# Designing a minibinder against ribosomal protein bL12

The target, large ribosomal subunit protein bL12 from the Terrabacteria group: MTKEQIIEAVKNMTVLELNELVKAIEEEFGVTAAAPVVVAGGAAAGAEAAAEKTEFDVILADAGAQKIKVIKVVREITGLGLKEAKDLVDNTPKPIKEGIAKEEAEEIKAALEEAGAKVEIK

The starting design, an 87-residue minibinder: SSPAEMAFDYFVEMVDRLEGAPSLTARKAVLREIRAFVRALIQGTIRLKQRYENAGKPEDKGRIVALKDLIRRKRRIVRAITRLINA

Structure prediction before any mutation:
């Protein structure tokens, strides 16, 4: 994008949209005293008996250190808007896909893990 | 894509290039691109604020305050990036 394209884009943003963009940039460069990541109580660790499943859920367990990259991947996978994808990534653990084939779930997991996220398939 | 989504995607691409930079020189070049992006955001934010100020509508007073805050926050980001370039 050129400087002029960026200026024109800002002129067409809502204040809310602009605020969300600035927050994302602040988080990337550590400029804000971001609230500590509050890990909701851990899932009970349990060995599940092997059961054949045909439908799987992909859970974004933790966004990792590279939230911006994870947000982009989540948007590509889900088709969500920026605000919705950022909310999902900020409030992990969250399901990002439900009721999909194993192969698709593994592809999504690989893409998110490449971005630095922790992902579970259930 | 909305203007906000285009700007976000552009930022994400620059961060990806920053993380993949093969040398300190390449890393600093990308940091300068990100800083220029944030400076353009400041210019656009100032113009948006001026538009609301020129309209003079009482219902826009909260927007003007928020935009002033966003300008200050962006200037803080520019200083942080500058420190990284000069490190």
């Amino acid at each position: 994008m050129t400087k002029e394209q960026i200026i024109e884009a800002v002129k067409n943003m809502t204040v809310l949209e602009l605020n969300e963009l600035v927050k994302a940039i602040e988080e990337e460069f550590g400029v804000t005293a971001a609230a500590p990541v509050v890990v909701a109580g851990g899932a009970a660790a349990g060995a599940e008996a092997a059961a054949e499943k045909t439908e799987f859920d992909v859970i974004l367990a933790d966004a990792g250190a590279q939230k911006i990259k994870v947000i982009k991947v989540v948007r590509e996978i889900t088709g969500l808007g920026l605000k919705e994808a950022k909310d999902l990534v900020d409030n992990t653990p969250k399901p990002i896909k439900e009721g999909i084939a194993k192969e698709e779930a593994e592809e999504i997991k690989a893409a998110l893990e490449e971005a630095g996220a922790k992902v579970e398939i259930k | 894509s909305s203007p906000a989504e285009m700007a976000f995607d552009y930022f994400v691409e620059m961060v990806d290039r920053l993380e993949g930079a093969p040398s300190l020189t390449a890393r600093k070049a990308v940091l300068r691109e990100i800083r220029a992006f944030v400076r353009a955001l400041i210019q656009g934010t100032i113009r948006l604020k001026q538009r609301y100020e020129n309209a003079g509508k009482p219902e826009d007073k909260g927007r003007i305050v928020a935009l002033k805050d966003l300008i200050r926050r962006k200037r803080r980001i520019v200083r942080a990036i500058t420190r990284l370039i000069n490190a």

Three binder helices meet a largely hydrophobic site running from target Met1 to Val31, and helix 1 also reaches a second patch around target Ile68, Lys69 and Arg75. Every structure and outcome here is computed, and none comes from a measurement. Each round makes substitutions in the baseline, the best design so far, and is judged against it.

## Helices 1 and 2 across both target patches

Q: The first round puts leucine in place of binder Ala7 (helix 1), which only grazes target Met1, Met13 and Leu21, and glutamate in place of binder Arg47 (helix 2), which rests on target Ile7. What happens?

A: Predicted affinity is higher, and both substitutions enter the baseline. Leu7 nestles among target Met1, Ile6, Ala9 and Leu21, while Glu47 forms a salt bridge with target Lys11. Binder Leu48 also meets that lysine, though binder Tyr10 loses its hydrogen bond to the target Met1 backbone. Hydrophobic filling, charge pairing or both may be responsible.

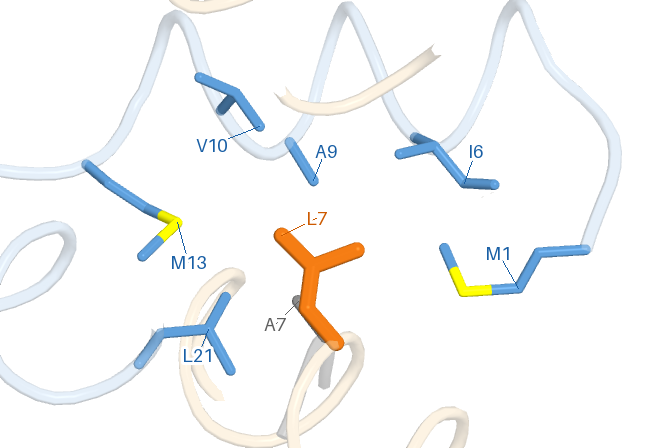
Leucine (orange) in place of binder Ala7 (gray), with target residues including Met1, Ile6, Ala9 and Leu21 (blue). Each close-up shows one of several predicted models, with close polar atoms joined by dashes; the discussion ignores those that don't recur across predictions.

Q: Binder Phe8, on helix 1, lies against target Ile68, Ile71, Lys72 and Leu82. How does tyrosine fare in its place?

A: It is predicted to be neutral, so the baseline stands. Tyr8 only brushes target Leu21 and Ala24; the contacts do not explain why the lost packing costs so little.

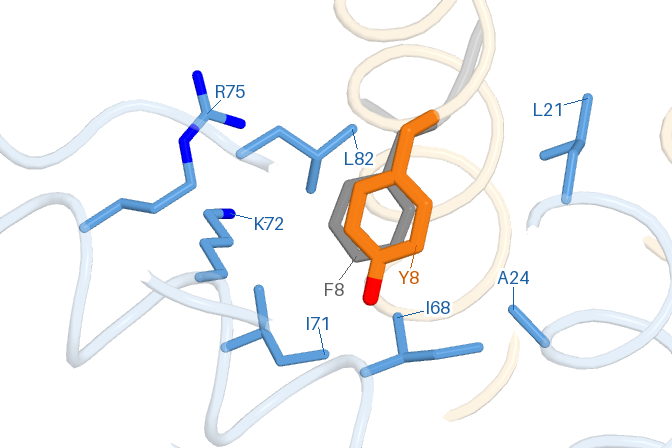
Tyrosine in place of binder Phe8, with target Leu21, Ala24, Ile68 and Leu82.

Q: What follows from phenylalanine in place of binder Asp16, a helix 1 residue salt-bridged to target Lys69?

A: Computed binding holds about level, and Asp16 stays. The ring meets target Lys67 and Ile71, and binder Val12 gains target Leu82. New packing may offset the lost charge pair.

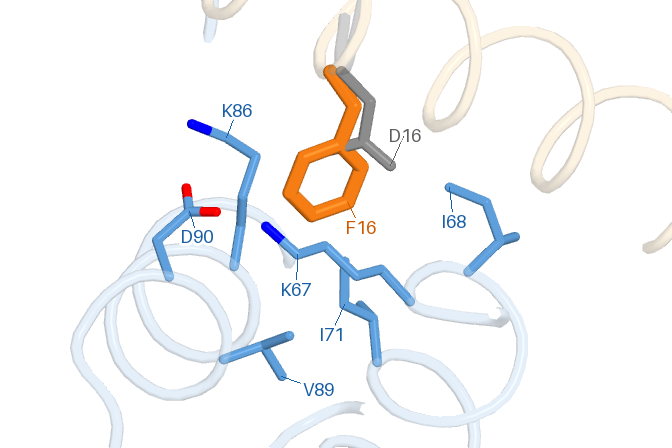
Phenylalanine in place of binder Asp16, with target Lys67, Ile68 and Ile71, the old binder overlaid on the new pose.

## Polar contacts and neighbouring hydrophobic surfaces

Q: On helix 3, binder Arg73 lies along target Val22, hydrogen-bonds to Asn19 and forms a salt bridge with Glu26. What does isoleucine do in its place?

A: Predicted affinity is far lower, and Arg73 is kept. Ile73 still touches target Val22 and Glu26 but can make neither polar interaction, which probably accounts for the drop.

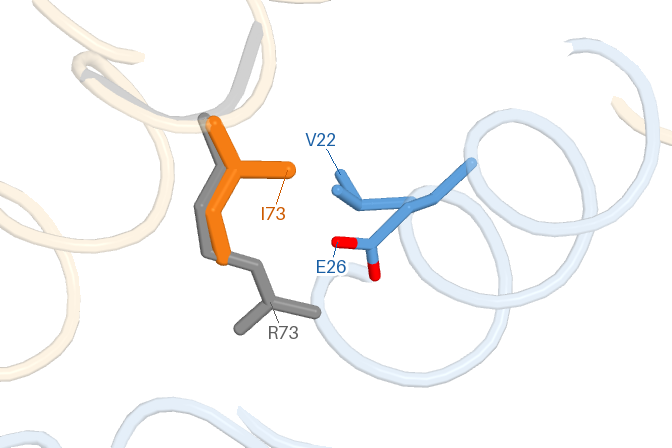
Isoleucine in place of binder Arg73, with target Val22 and Glu26, the old binder overlaid on the new pose.

Q: Binder Val12 (helix 1) touches target Ile68, and binder Gln43 (helix 2) touches target Ile7. What about isoleucine in place of Val12 with phenylalanine in place of Gln43?

A: The pair is inferior by the score and is dropped. Both contacts persist, while Ile12 adds target Lys72 and Phe43 adds target Lys3. These contacts do not explain the decline, and either substitution could be responsible.

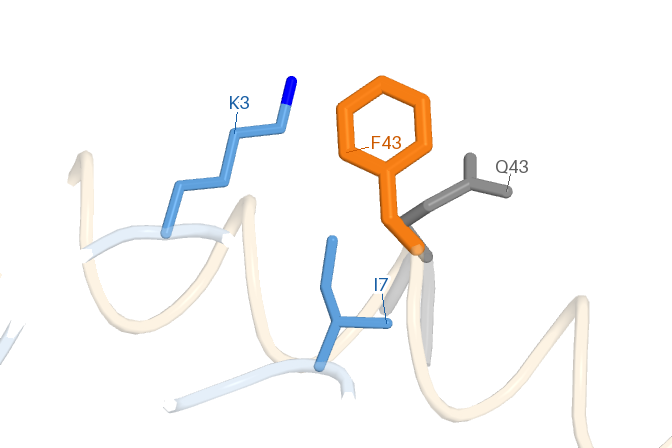
Phenylalanine in place of binder Gln43, with target Lys3 and Ile7.

Q: Binder Ile81, on helix 3, sits against target Phe29. What is the effect of leucine in its place?

A: Predicted affinity is about the same, and Ile81 remains. Leucine meets the same ring, suggesting that either aliphatic shape serves.

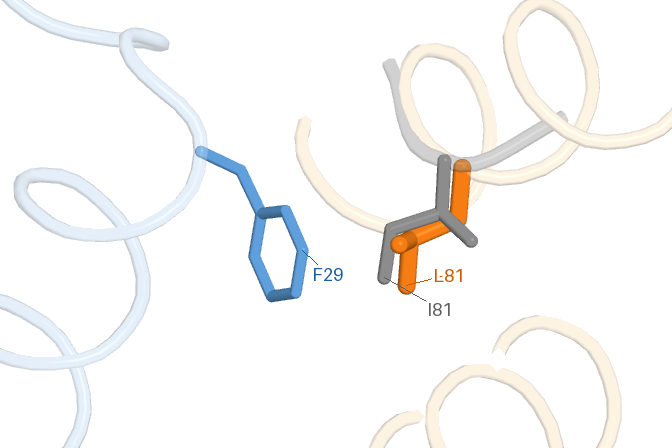
Leucine in place of binder Ile81, with target Phe29.

Q: This round puts glutamate in place of binder Leu70, which contacts target Leu18, Asn19 and Val22 from helix 3. How does the design respond?

A: The substitution is predicted to be neutral and is not adopted. Glu70 keeps target Leu18 and Asn19 and hydrogen-bonds to the latter's backbone, perhaps compensating for losing Val22. Binder Arg76 also parts from target Val31.

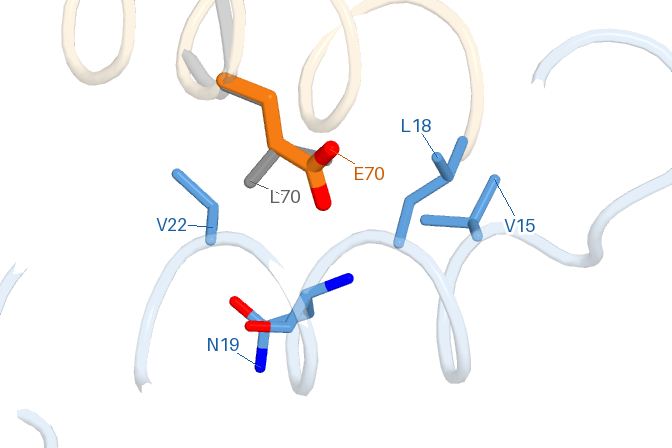
Glutamate in place of binder Leu70, with target Leu18, Asn19 and Val22, the old binder overlaid on the new pose.

## Along the target's N-terminal helices

Q: Binder Leu7 sits among target Met1, Ile6, Ala9 and Leu21, and binder Gln43 against target Ile7. What comes of tyrosine in place of Leu7 with methionine in place of Gln43?

A: Computed binding goes down sharply, and neither is kept. The complex cannot be modelled reliably, so its contacts are unknown. Tyrosine may be too bulky or polar for the pocket, but methionine could contribute too.

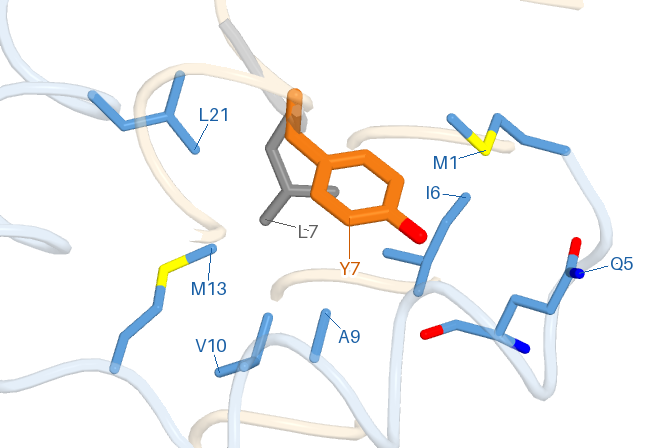
Tyrosine in place of binder Leu7, with target Met1, Ile6, Ala9 and Leu21.

Q: On helix 3, binder Leu67 touches target Val15, and binder Leu70 touches target Leu18, Asn19 and Val22. How does valine in place of Leu67 fare with glutamate in place of Leu70?

A: The pair is comparable by the score, leaving the baseline unchanged. Val67 scarcely reaches target Val15, while Glu70 meets target Leu18 and Val22 and hydrogen-bonds to the Asn19 backbone. This stretch appears tolerant.

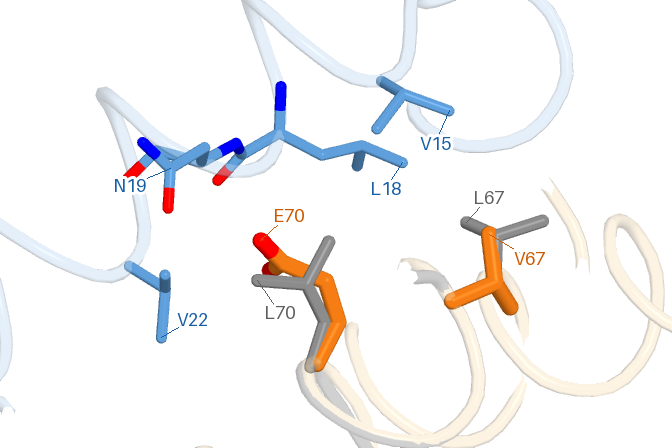
Valine and glutamate in place of binder Leu67 and Leu70, with target Val15, Leu18, Asn19 and Val22, the old binder overlaid on the new pose.

Q: Binder Phe11, on helix 1, contacts target Ile25, Glu28, Phe29 and Ile68. What happens with valine in its place?

A: The substitution is predicted to be deleterious, so Phe11 stays. Val11 reaches only target Ile25. A large side chain is probably needed to span both patches.

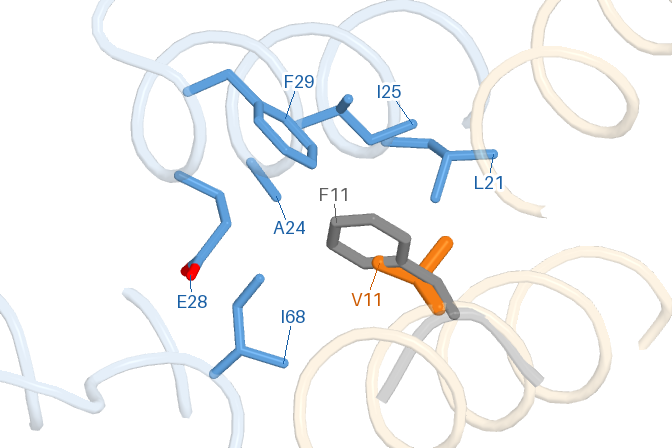
Valine in place of binder Phe11, with target Ile25, Glu28, Phe29 and Ile68.

Q: Binder Val15 (helix 1) rests on target Glu28, and binder Leu48 (helix 2) on target Lys11. What about alanine in place of Val15 with aspartate in place of Leu48?

A: The design is far inferior by the score and is set aside. No trustworthy arrangement of the complex emerges. Removing hydrophobic surface may be the cause, even though aspartate could in principle pair with lysine, but the two effects cannot be separated.

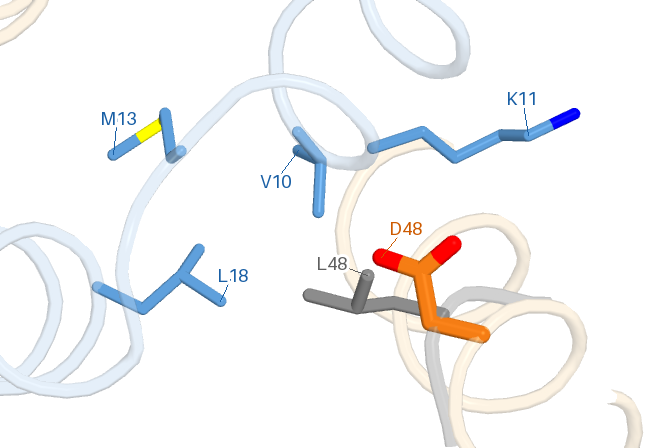
Aspartate in place of binder Leu48, with target Val10, Lys11, Met13 and Leu18, the variant overlaid on the earlier pose.

Q: What does phenylalanine do in place of binder Leu7, amid target Met1, Ile6, Ala9 and Leu21?

A: Predicted affinity is much lower, and Leu7 is retained. The ring keeps those partners and adds target Val10 and Met13. Nearby, target Met13 trades binder Ala4 for Pro3, and binder Met6 meets target Met1; farther away, binder Arg76 hydrogen-bonds to the target Val31 backbone. The shifts may reflect an overfilled pocket: more contact need not mean a better fit.

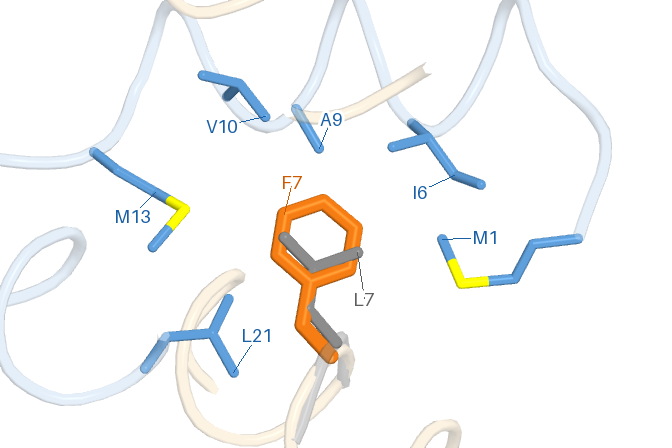
Phenylalanine in place of binder Leu7, with target Met1, Ile6, Ala9, Val10, Met13 and Leu21.

## Helix 3 beside target Val22 and Ile25

Q: Binder Lys74 leans on target Val22. How does glutamine fare in its place?

A: Computed binding goes up, and Gln74 joins the baseline. It touches the same valine, so contacts alone give no explanation. Removing a positive charge beside a hydrophobic surface may help.

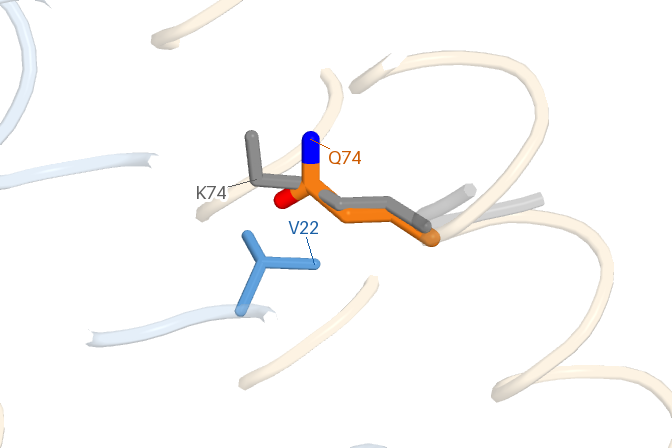
Glutamine in place of binder Lys74, with target Val22.

Q: What follows from leucine in place of binder Gln74, again beside target Val22?

A: It is predicted to be neutral, and Gln74 stays. Leu74 also meets the valine, consistent with the absence of lysine's charge mattering more than any special feature of glutamine.

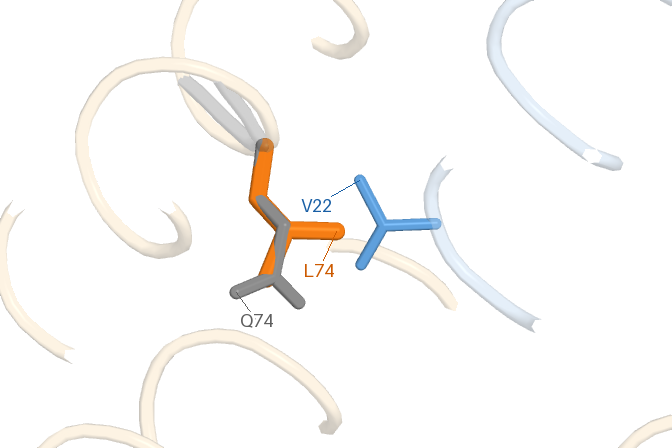
Leucine in place of binder Gln74, with target Val22, the old binder overlaid on the new pose.

Q: Binder Ile77 lies against target Ile25 and Glu26. What is the effect of tyrosine in its place?

A: It is predicted to be strongly deleterious and is discarded. Tyr77 contacts target Ile25 and Phe29 and hydrogen-bonds to the Gly30 backbone. However, binder Ala4, Leu41 and Arg73 lose target Glu17, Leu21 and Val22, respectively. The larger ring may lever the surfaces apart.

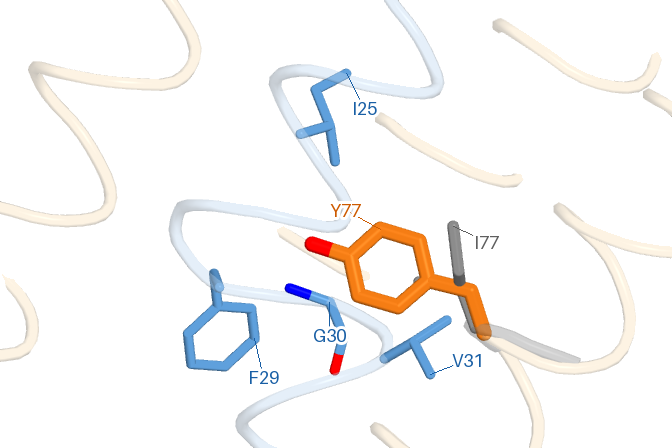
Tyrosine in place of binder Ile77, with target Ile25, Phe29 and Gly30, the old binder overlaid on the new pose.

## The contact faces of helices 1 and 2

Q: Binder Phe8 now touches target Leu21, Ile68, Ile71 and Leu82, while binder Gly44 (helix 2) skims target Ile7, Val10 and Lys11. What happens with isoleucine in place of Phe8 and proline in place of Gly44?

A: Computed binding goes down, and the baseline holds. Ile8 only grazes target Leu21, while Pro44 presses on target Ile7 and Val10. Binder Ala40, Leu41 and Gln43 lose contacts as binder Pro3, Leu7 and Val38 gain others. Proline may distort helix 2, or the missing ring may matter; this round cannot tell which.

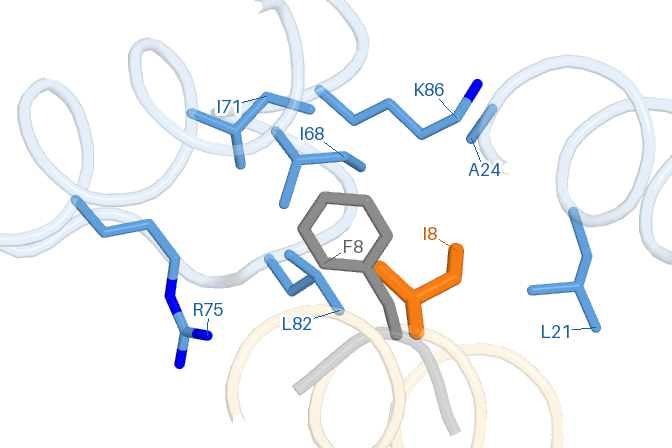
Isoleucine in place of binder Phe8, with target Leu21, Ile68, Ile71 and Leu82.

## The whole interface

The best design carries leucine in place of Ala7, glutamate in place of Arg47 and glutamine in place of Lys74. It is far superior to the start by the score, and its interface is predicted with confidence.

Its sequence: SSPAEMLFDYFVEMVDRLEGAPSLTARKAVLREIRAFVRALIQGTIELKQRYENAGKPEDKGRIVALKDLIRRQRRIVRAITRLINA

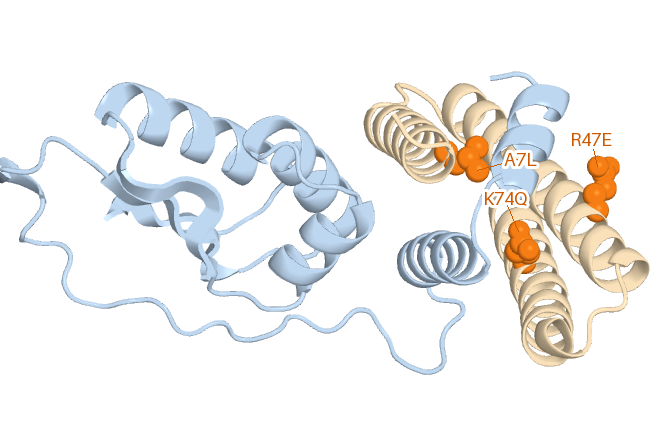
The final complex, with the target pale blue, the binder pale orange and side chains that differ from the start as orange spheres.

The predictions favor hydrophobic side chains sized to their sites: binder Leu7 in the pocket by target Ile6 and Leu21, binder Phe11 spanning target Phe29 and Ile68, and binder Ile77 against target Ile25. Around these, they favor binder Arg73 paired with target Asn19 and Glu26, and an uncharged residue, glutamine or leucine, at binder position 74. Binder Glu47 opposite target Lys11 is also favored, though tested only together with Leu7.

Binder positions 16, 67, 70 and 81 tolerate the alternatives tried, and position 8 accepts phenylalanine or tyrosine. The predictions disfavor aromatic rings at binder positions 7 and 77, a small side chain at 11 and loss of the polar interactions at 73. They also disfavor Ile12 with Phe43, Ala15 with Asp48, and Ile8 with Pro44 in the binder, each judged only as a pair.